# Fitting a nanobody to ribosomal protein uL24

A protein surface that mixes acidic, basic and hydrophobic side chains poses a problem of placement: a charge that complements one residue may repel its neighbor, and burying a polar group is costly unless it finds a partner. The target here, the bacterial large ribosomal subunit protein uL24, offers such a surface, formed mostly by β-strands.

Target sequence: MYKFKVNDTIQVTAGKDKGRTGKVLEVDPKAHKVLVEGINLYKKHIKPKGNEAGQILTLPRALSVASVALVCPSCGKPTRVGFDASQEPKVRVCHRCRQVINATTTTKKSK

Starting nanobody sequence: QVQLVESGGGLVQAGGSLRLSCAVSGRTSDVFISGWFRQAPGKEREFVAGIRRSIPVTYVADSAKGRFTISRDNAKNSVYLQMDSLKPEDTALYYCAAVSRLLDELEIEPSDVDYWGQGTQVTVSS

In silico complex, binder last:
């Protein structure tokens, strides 16, 4: 079980977006990265061809999980995530308030 | 495992339109980016368009910009390429592609692709 799931709320702990919160849109547990709504936006110049006008896009960039903390839905504070393996399936537990973290029901994905 | 099946290719006159479909099956939750590539005879496979699964962010290669639109229907697990104002230069075998890594860029290289479809032929006559 991975400590982050889609629809978790996270707070950014490092970089230009430090302190901002957002909803997790995607989780790549193999790469230890998350894509977060409205966070880590960057401008990309789409290269012009033959002096044809380029394009500037504002795109989200995935964050390393080292740069985020889960915001516990129970206590509302950034927390480290523990696991209670005595449950099946095992559950995530907030290190601060010790409540079970049930993150996946707050909003459905939409475009 | 993810499987990709393309359809919608065919013969069309220059200036015409086609809509390609890619049915995505298997572990669809493993796919973060879907896209289209094409390969004309004697040429290397080239990127056409990409779309991110979770947000409506797309990128279309310069050769197709303003003419092609990539979209998806998550309820049908399908990715589409709407091709308008077709030119003979668009004649190629079109491949659906899926990436199971959370990449920053939607302009993906063939080496980034984890799953390929078998391809659907598009032929544009003058």
């Amino acid at each position: 079980m991975y400590k982050f799931k889609v629809n978790d709320t996270i707070q950014v702990t490092a970089g230009k977006d430090k302190g901002r919160t957002g909803k997790v849109l995607e989780v790549d547990p193999k790469a230890h990265k998350v894509l977060v709504e409205g966070i880590n936006l960057y401008k990309k110049h789409i290269k012009p061809k033959g002096n044809e006008a380029g394009q500037i896009l504002t795109l989200p960039r995935a964050l390393s999980v080292a740069s985020v903390a889960l915001v516990c839905p129970s206590c509302g504070k950034p927390t480290r995530v523990g696991f209670d393996a005595s449950q099946e399936p095992k559950v995530r537990v907030c290190h601060r308030c010790r409540q079970v973290i049930n993150a996946t029901t707050t909003t459905k994905k939409s475009k | 495992q993810v499987q990709l099946v393309e359809s919608g290719g065919g013969l069309v006159q220059a200036g015409g339109s086609l809509r390609l479909s890619c049915a995505v099956s298997g572990r669809t939750s493993d796919v973060f980016i879907s896209g289209w590539f094409r390969q004309a005879p004697g040429k290397e496979r080239e990127f056409v368009a990409g779309i991110r699964r979770s947000i409506p962010v797309t990128y279309v290669a310069d050769s197709a910009k303003g003419r092609f639109t990539i979209s998806r229907d998550n309820a049908k697990n399908s990715v589409y390429l709407q091709m308008d104002s077709l030119k003979p230069e668009d004649t190629a075998l079109y491949y659906c592609a899926a990436v199971s890594r959370l990449l920053d860029e939607l302009e993906i290289e063939p080496s980034d692709v984890d799953y390929w479809g078998q391809g659907t032929q598009v032929t544009v006559s003058s």

All structures and binding outcomes that follow are predictions from modeled interfaces, not measurements. Residues are numbered sequentially along each chain, without an antibody numbering scheme, and mutations always refer to the nanobody.

Initially, the binder's three loops share the site. In CDR1, Phe32 lies against target Glu26, Val27 and Asp28. In CDR2, Arg53 and Ser54 bond to target Glu26, while Ile55 and Val57 meet target Pro60 and Leu59. In CDR3, Leu102 rests on the target strands, and Asp104 and Glu105 form salt bridges with target Arg61 and Lys44.

Each mutant is compared with the parent sequence, meaning the best design so far. Its mutations are kept only if it is predicted to improve on that parent.

## The loops around target Glu26 and Asp28

The predicted affinity of the P56G/L102I mutant comes out ahead of the starting sequence. Ile102 keeps the leucine's backbone hydrogen bond to target Asp28 and its contacts with Glu26 and Val34, but exchanges Ala62 for Val27. Its β-branched side chain may fit the strand more closely. Position 56 makes no lasting contact, although glycine could let CDR2 rearrange: binder Arg52 replaces Arg53 as the partner of target Glu26, and Ile55 leaves target Pro60. Both mutations enter the parent sequence.

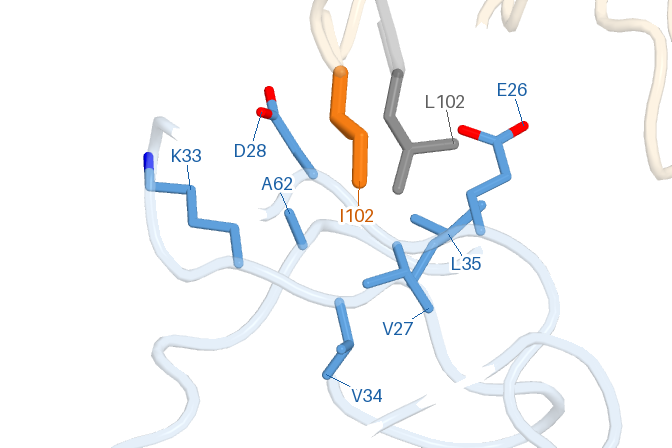
L102I beside target Glu26, Val27, Asp28 and Val34, with the old side chain gray, the new one orange and target residues blue. Only one of the repeated predictions is pictured each time, with dashes for its possible hydrogen bonds; the text goes by what most predictions agree on, which may be fewer bonds.

With F32R and S54R applied, predicted binding is greatly reduced, and the complex cannot be modeled reliably. The mutations remove a ring lying along target Glu26 to Asp28 and a small hydroxyl bonded to Glu26. Arginine complements these acids in charge, but two long cations near binder Arg52 and Arg53 may crowd the site.

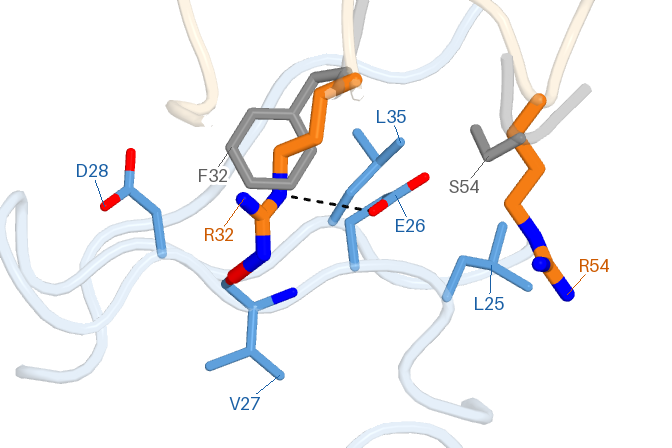
F32R and S54R with target Leu25, Glu26, Val27, Asp28 and Leu35.

In the I102L/I108L/P110E/V113I mutant, the modeled association is weaker than in the parent. Of these CDR3 positions, only 102 steadily touches the target. Leucine reaches target Lys33, Leu35 and Ala62 but gives up Val27, and binder framework residue Lys65 loses target Lys49. Wider reach need not mean better fit, though the other three mutations could also affect the loop.

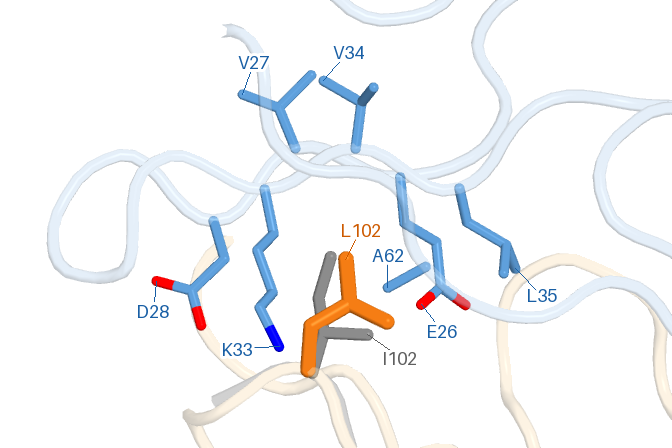
I102L with target Glu26 to Asp28, Lys33 to Leu35, and Ala62.

The pair F32K and I55L appears to boost predicted binding. Lys32 covers less of the strand than phenylalanine, but stays against target Glu26 and adds a hydrogen bond to the backbone of Val27. A flexible cation plausibly suits this acidic neighborhood. In CDR2, Leu55 spans target Leu25 and Pro60, where isoleucine reaches only Leu25. Either change could be responsible, and both are carried forward.

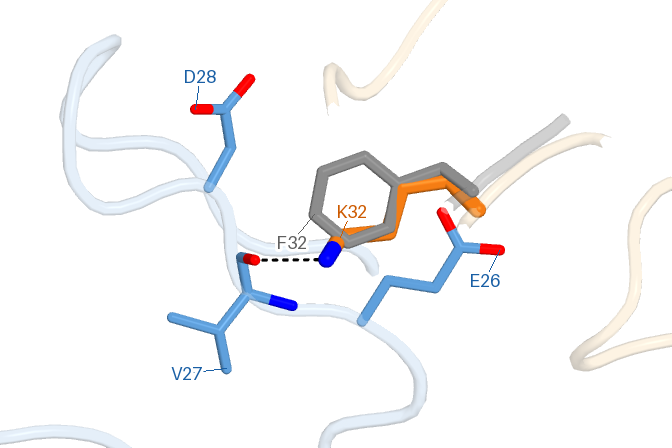
F32K beside target Glu26, Val27 and Asp28.

The computed affinity of R52Q/S54K/R101N/I102M falls far behind the new parent, with no dependable binding arrangement. Three of the replaced residues touch target Glu26: Arg52 through a salt bridge, Ser54 through a hydrogen bond and Ile102 through close packing. Arg101 only grazes target Asp28. Disturbing so much around one carboxylate is a likely cause.

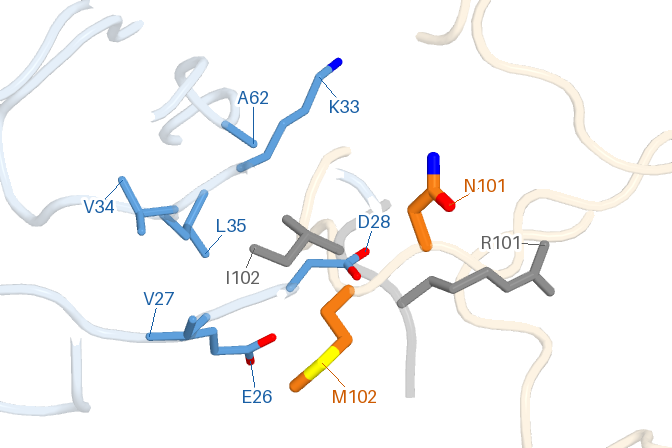
I102M and R101N near target Glu26 to Asp28 and Lys33 to Leu35.

## The edge near target Leu59, Arg61 and Lys44

With V57D and D104S, binding is expected to be much reduced, and the model finds no convincing placement. V57D puts a carboxylate where valine rests on target Leu59, a poor chemical match. D104S replaces a residue that pairs with target Arg61 and makes a backbone hydrogen bond to Tyr42. Their separate costs are unknown.

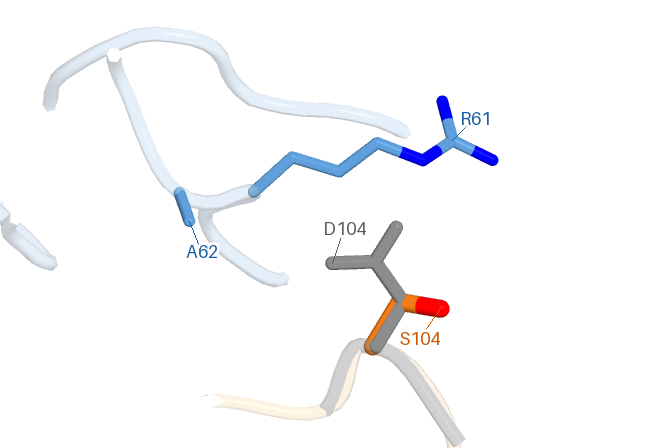
D104S near target Arg61 and Ala62, with the mutant superimposed on the parent's bound position.

In S54G/D104G, the predicted association is far weaker, again without a trustworthy complex. The glycines remove the hydroxyl bonded to target Glu26 and the carboxylate paired with target Arg61. They also give both loops more backbone freedom, which may make the bound shape harder to hold.

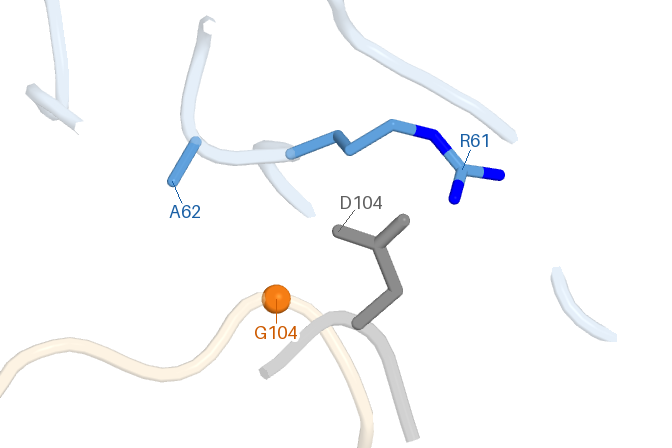
D104G near target Arg61 and Ala62.

## CDR1 and the flanks of CDR3

K32Y together with I108L appears to compromise modeled binding. Tyr32 still hydrogen-bonds to the backbone of target Val27 and now also lies against that residue, while binder Ser54 loses target Leu25. Position 108 stays clear of the target. The hydrogen bond alone therefore seems insufficient, and the lysine's charge or slender shape may matter.

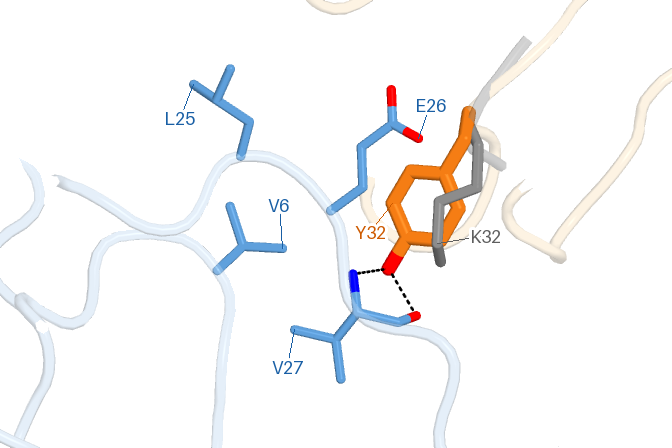
K32Y with target Val6, Leu25, Glu26 and Val27.

The predicted affinity of R101K/E105Q comes out about even with the parent, which is retained. Lys101, like arginine, only brushes target Asp28. Gln105 loses the salt bridge to target Lys44 and finds no replacement. That ion pair seems to contribute little, perhaps because water competes for both charges.

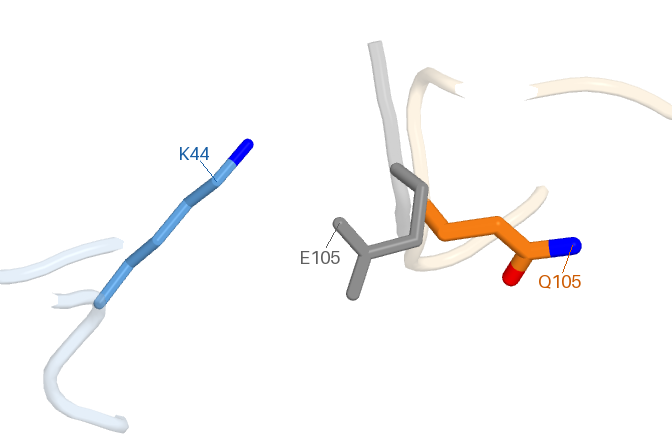
E105Q near target Lys44.

With I102L and L106F, predicted binding is reduced. Phe106 adds contacts with target Lys44 and Leu59, but Leu102 lets go of target Val27 and Leu35 while picking up Lys33 and Ala62. Around target Glu26, binder Arg52 loses its salt bridge, and Lys32 and Arg53 form their own. The added aromatic surface apparently does not offset the rearranged center.

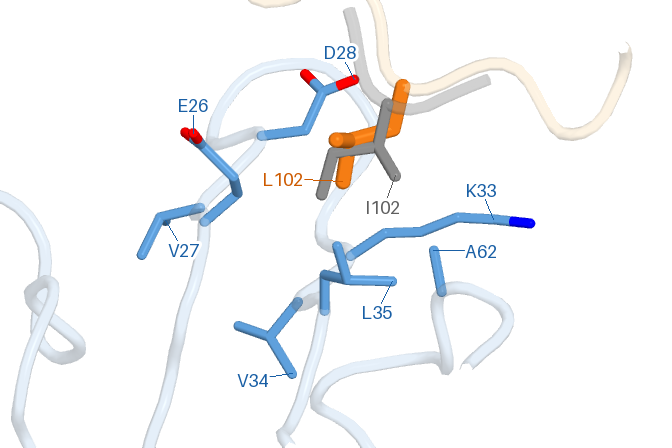
I102L with target Glu26, Val27, Asp28, Val34 and their neighbors.

## The partners of target Glu26 and Arg61

In R52K/D104L, the modeled association is far weaker, and no reliable bound structure emerges. Lysine preserves the charge at 52 but lacks the broad guanidinium group with which arginine can engage target Glu26. Leucine at 104 puts a bulky hydrocarbon beside target Arg61. Either could explain the loss.

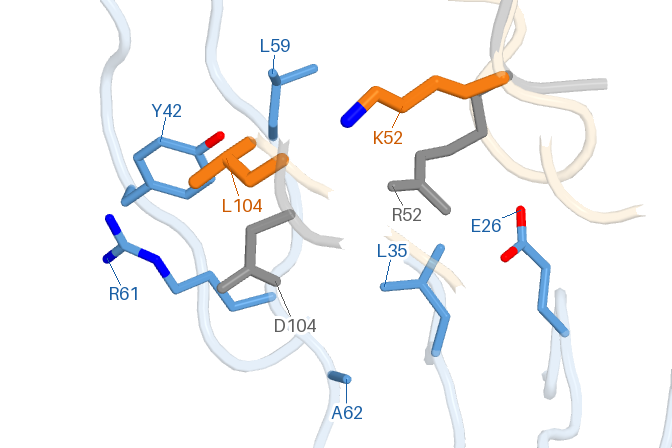
D104L and R52K near target Glu26, Leu35, Tyr42 and Arg61, with the mutant superimposed on the parent's bound position.

K32F with I102L appears to compromise predicted binding severely. Both mutations restore starting residues. Phe32 spreads across target Glu26 to Asp28 but loses the hydrogen bond to Val27, and Leu102 also withdraws from Val27. Binder Ser54 gains a backbone bond to target Glu26 and leaves Leu25. The result suggests that how the binder holds the Val27 region matters more than how widely it touches.

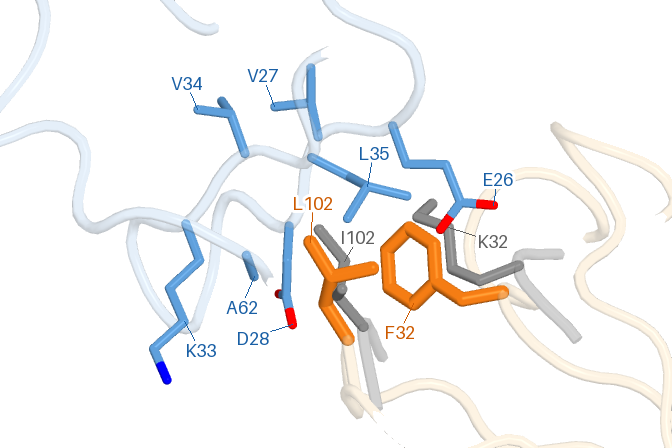
I102L and K32F with target Glu26 to Asp28, Lys33 to Leu35, and Ala62.

The computed affinity of S54V/E105D comes out behind the parent. Val54 still sits against target Leu25 and Glu26 but cannot donate the serine's hydrogen bond, and binder Arg52 fits less closely against Glu26. The shorter Asp105 loses target Lys44. Because that bridge is also absent from the roughly neutral R101K/E105Q mutant, position 54 is the likelier cause.

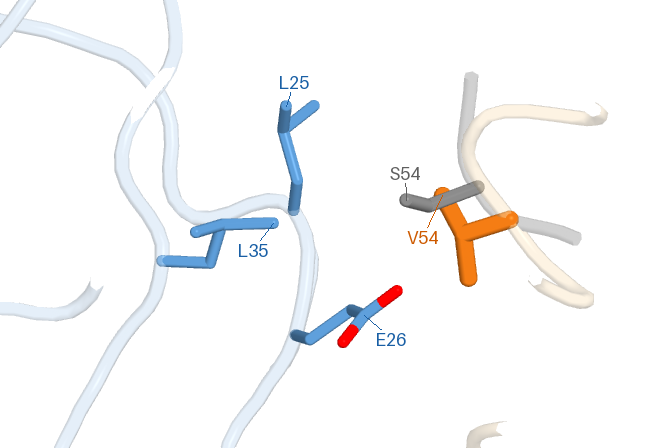
S54V beside target Leu25, Glu26 and Leu35.

With R52H and R101S, binding is predicted to be reduced. Histidine, shorter and mostly uncharged, loses the arginine's contacts with target Glu26 and Leu35. Binder Arg53 takes over the salt bridge, Ser54 bonds to the backbone of target Leu25, and Leu55 shifts from Leu25 to Leu35, but the compensation seems incomplete. Ser101 remains marginal to target Asp28.

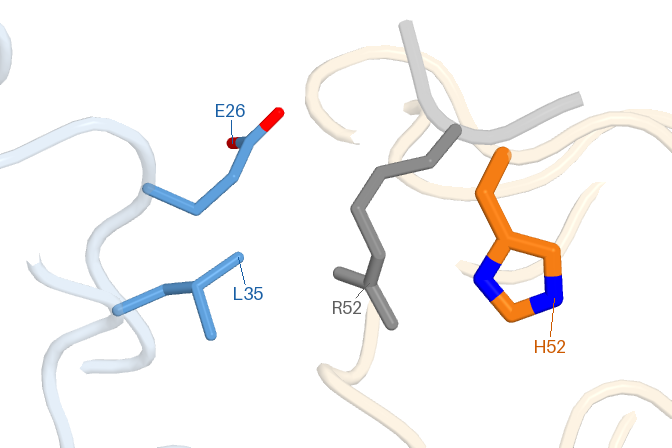
R52H near target Glu26 and Leu35.

## Position 104 and the surrounding loops

In K32F/D104N, the predicted association is weaker than in the parent. Phe32 again trades the hydrogen bond to target Val27 for broader packing. Asn104 loses the salt bridge to target Arg61, yet stays against it, keeps the backbone bond to Tyr42 and adds a bond to the backbone of Ala62. Since position 104 remains well engaged, the loss of Lys32 may account for much of the decline.

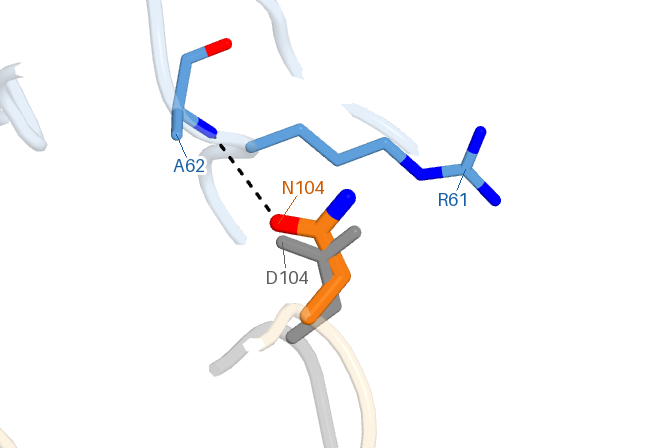
D104N beside target Arg61 and Ala62.

The combination R101S/D104P/L106P/E107K appears to boost computed binding, and all four mutations pass into the parent sequence. The contacts do not explain the gain. Pro104 only skims target Tyr42 and Arg61, giving up both the hydrogen bond and the salt bridge. Ser101 hardly meets target Asp28, and positions 106 and 107 make no persistent contact. The prolines may restrict CDR3 to a favorable shape, although no mutant tests this separately. The Arg61 salt bridge is evidently dispensable in this loop.

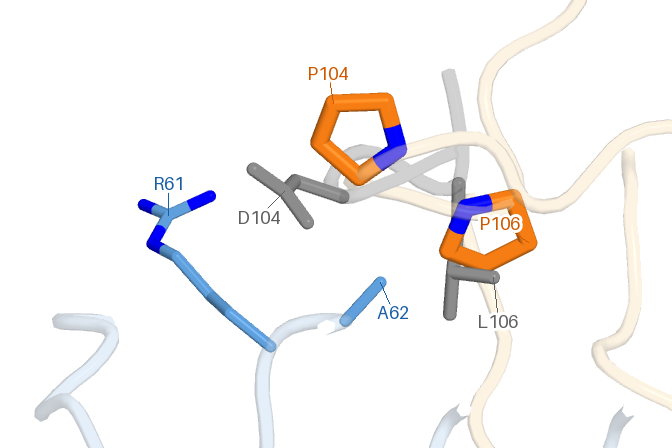
D104P and L106P near target Arg61 and Ala62.

The predicted affinity of L55E/P104T falls far behind this parent, and the binder has no credible placement. Glutamate brings a charge to the hydrophobic spot between target Leu25 and Pro60, close to the like-charged Glu26. Threonine removes whatever backbone restraint Pro104 provides.

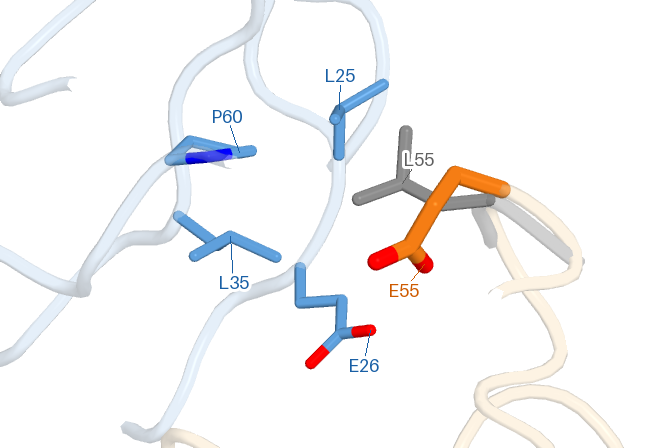
L55E near target Leu25, Glu26, Leu35 and Pro60, with the mutant superimposed on the parent's bound position.

With S29L, K32F, V57T and P104N, expected binding is sharply reduced, and the modeled complex is unreliable. Ser29 has no regular target partner. The other mutations remove the lysine bonded to target Val27, put a hydroxyl at the contact with target Leu59 and replace a CDR3 proline. Their effects cannot be separated.

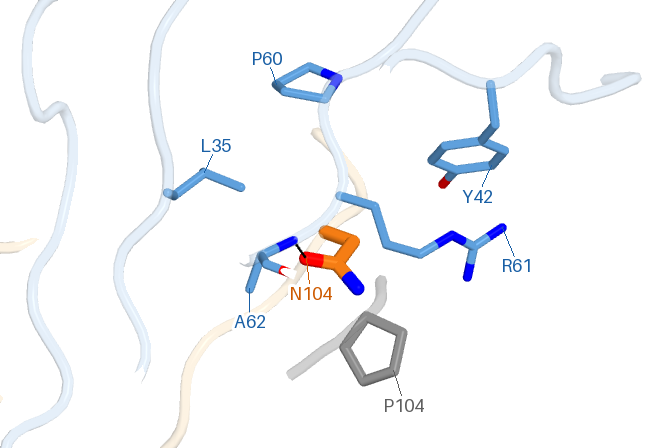
P104N with target Leu35, Tyr42, Pro60, Arg61 and Ala62.

In K32F/I102F, the predicted association is far weaker, with no well-defined binding mode. Ile102 in the parent fits among target Glu26, Val27, Asp28, Val34, Leu35 and Ala62. A rigid ring may be too large there, especially when a second ring replaces Lys32 along the same strand.

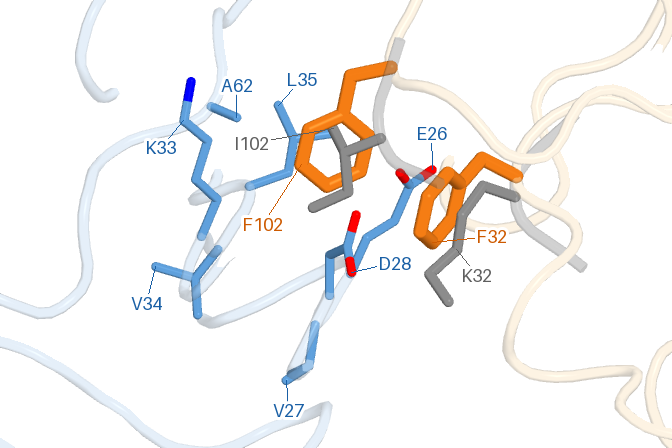
I102F and K32F with target Glu26 to Asp28, Lys33 to Leu35, and Ala62.

## What the uL24 surface asks of a binder

The best design carries F32K, I55L, P56G, R101S, L102I, D104P, L106P and E107K. It is predicted to bind far better than the starting nanobody, with moderate confidence in the modeled interface.

Final sequence: QVQLVESGGGLVQAGGSLRLSCAVSGRTSDVKISGWFRQAPGKEREFVAGIRRSLGVTYVADSAKGRFTISRDNAKNSVYLQMDSLKPEDTALYYCAAVSSILPEPKIEPSDVDYWGQGTQVTVSS

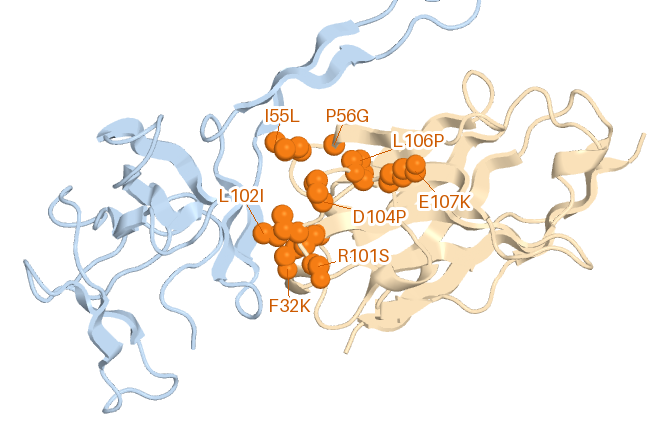
The final complex, with the target pale blue, the nanobody pale orange and side chains that differ from the start as orange spheres.

Because every mutant combines mutations, preferences at single positions remain inferences. The predictions favor an interface centered on the target strand from Leu25 to Asp28. Binder Arg52 supplies a salt bridge to target Glu26, Ser54 offers it a small hydrogen-bond donor, and Lys32 lies alongside it while bonding to the backbone of Val27. At binder position 102, they favor isoleucine, a compact, branched side chain that meets target Val27, Val34 and Leu35 while its backbone bonds to Asp28.

Around this center, the predictions favor aliphatic residues: binder Leu55 against target Leu25 and Pro60, and Val57 against target Leu59. The salt bridges to target Lys44 and Arg61 look optional, and the best CDR3 has prolines at 104 and 106, possibly for shape.

The predictions disfavor designs with aromatic rings at binder position 32, leucine or bulkier residues at 102, replacements for Arg52 or Ser54, and acidic residues at 55 or 57. At 104, they favor proline in its accompanying loop, or otherwise the original aspartate, over the other residues tried.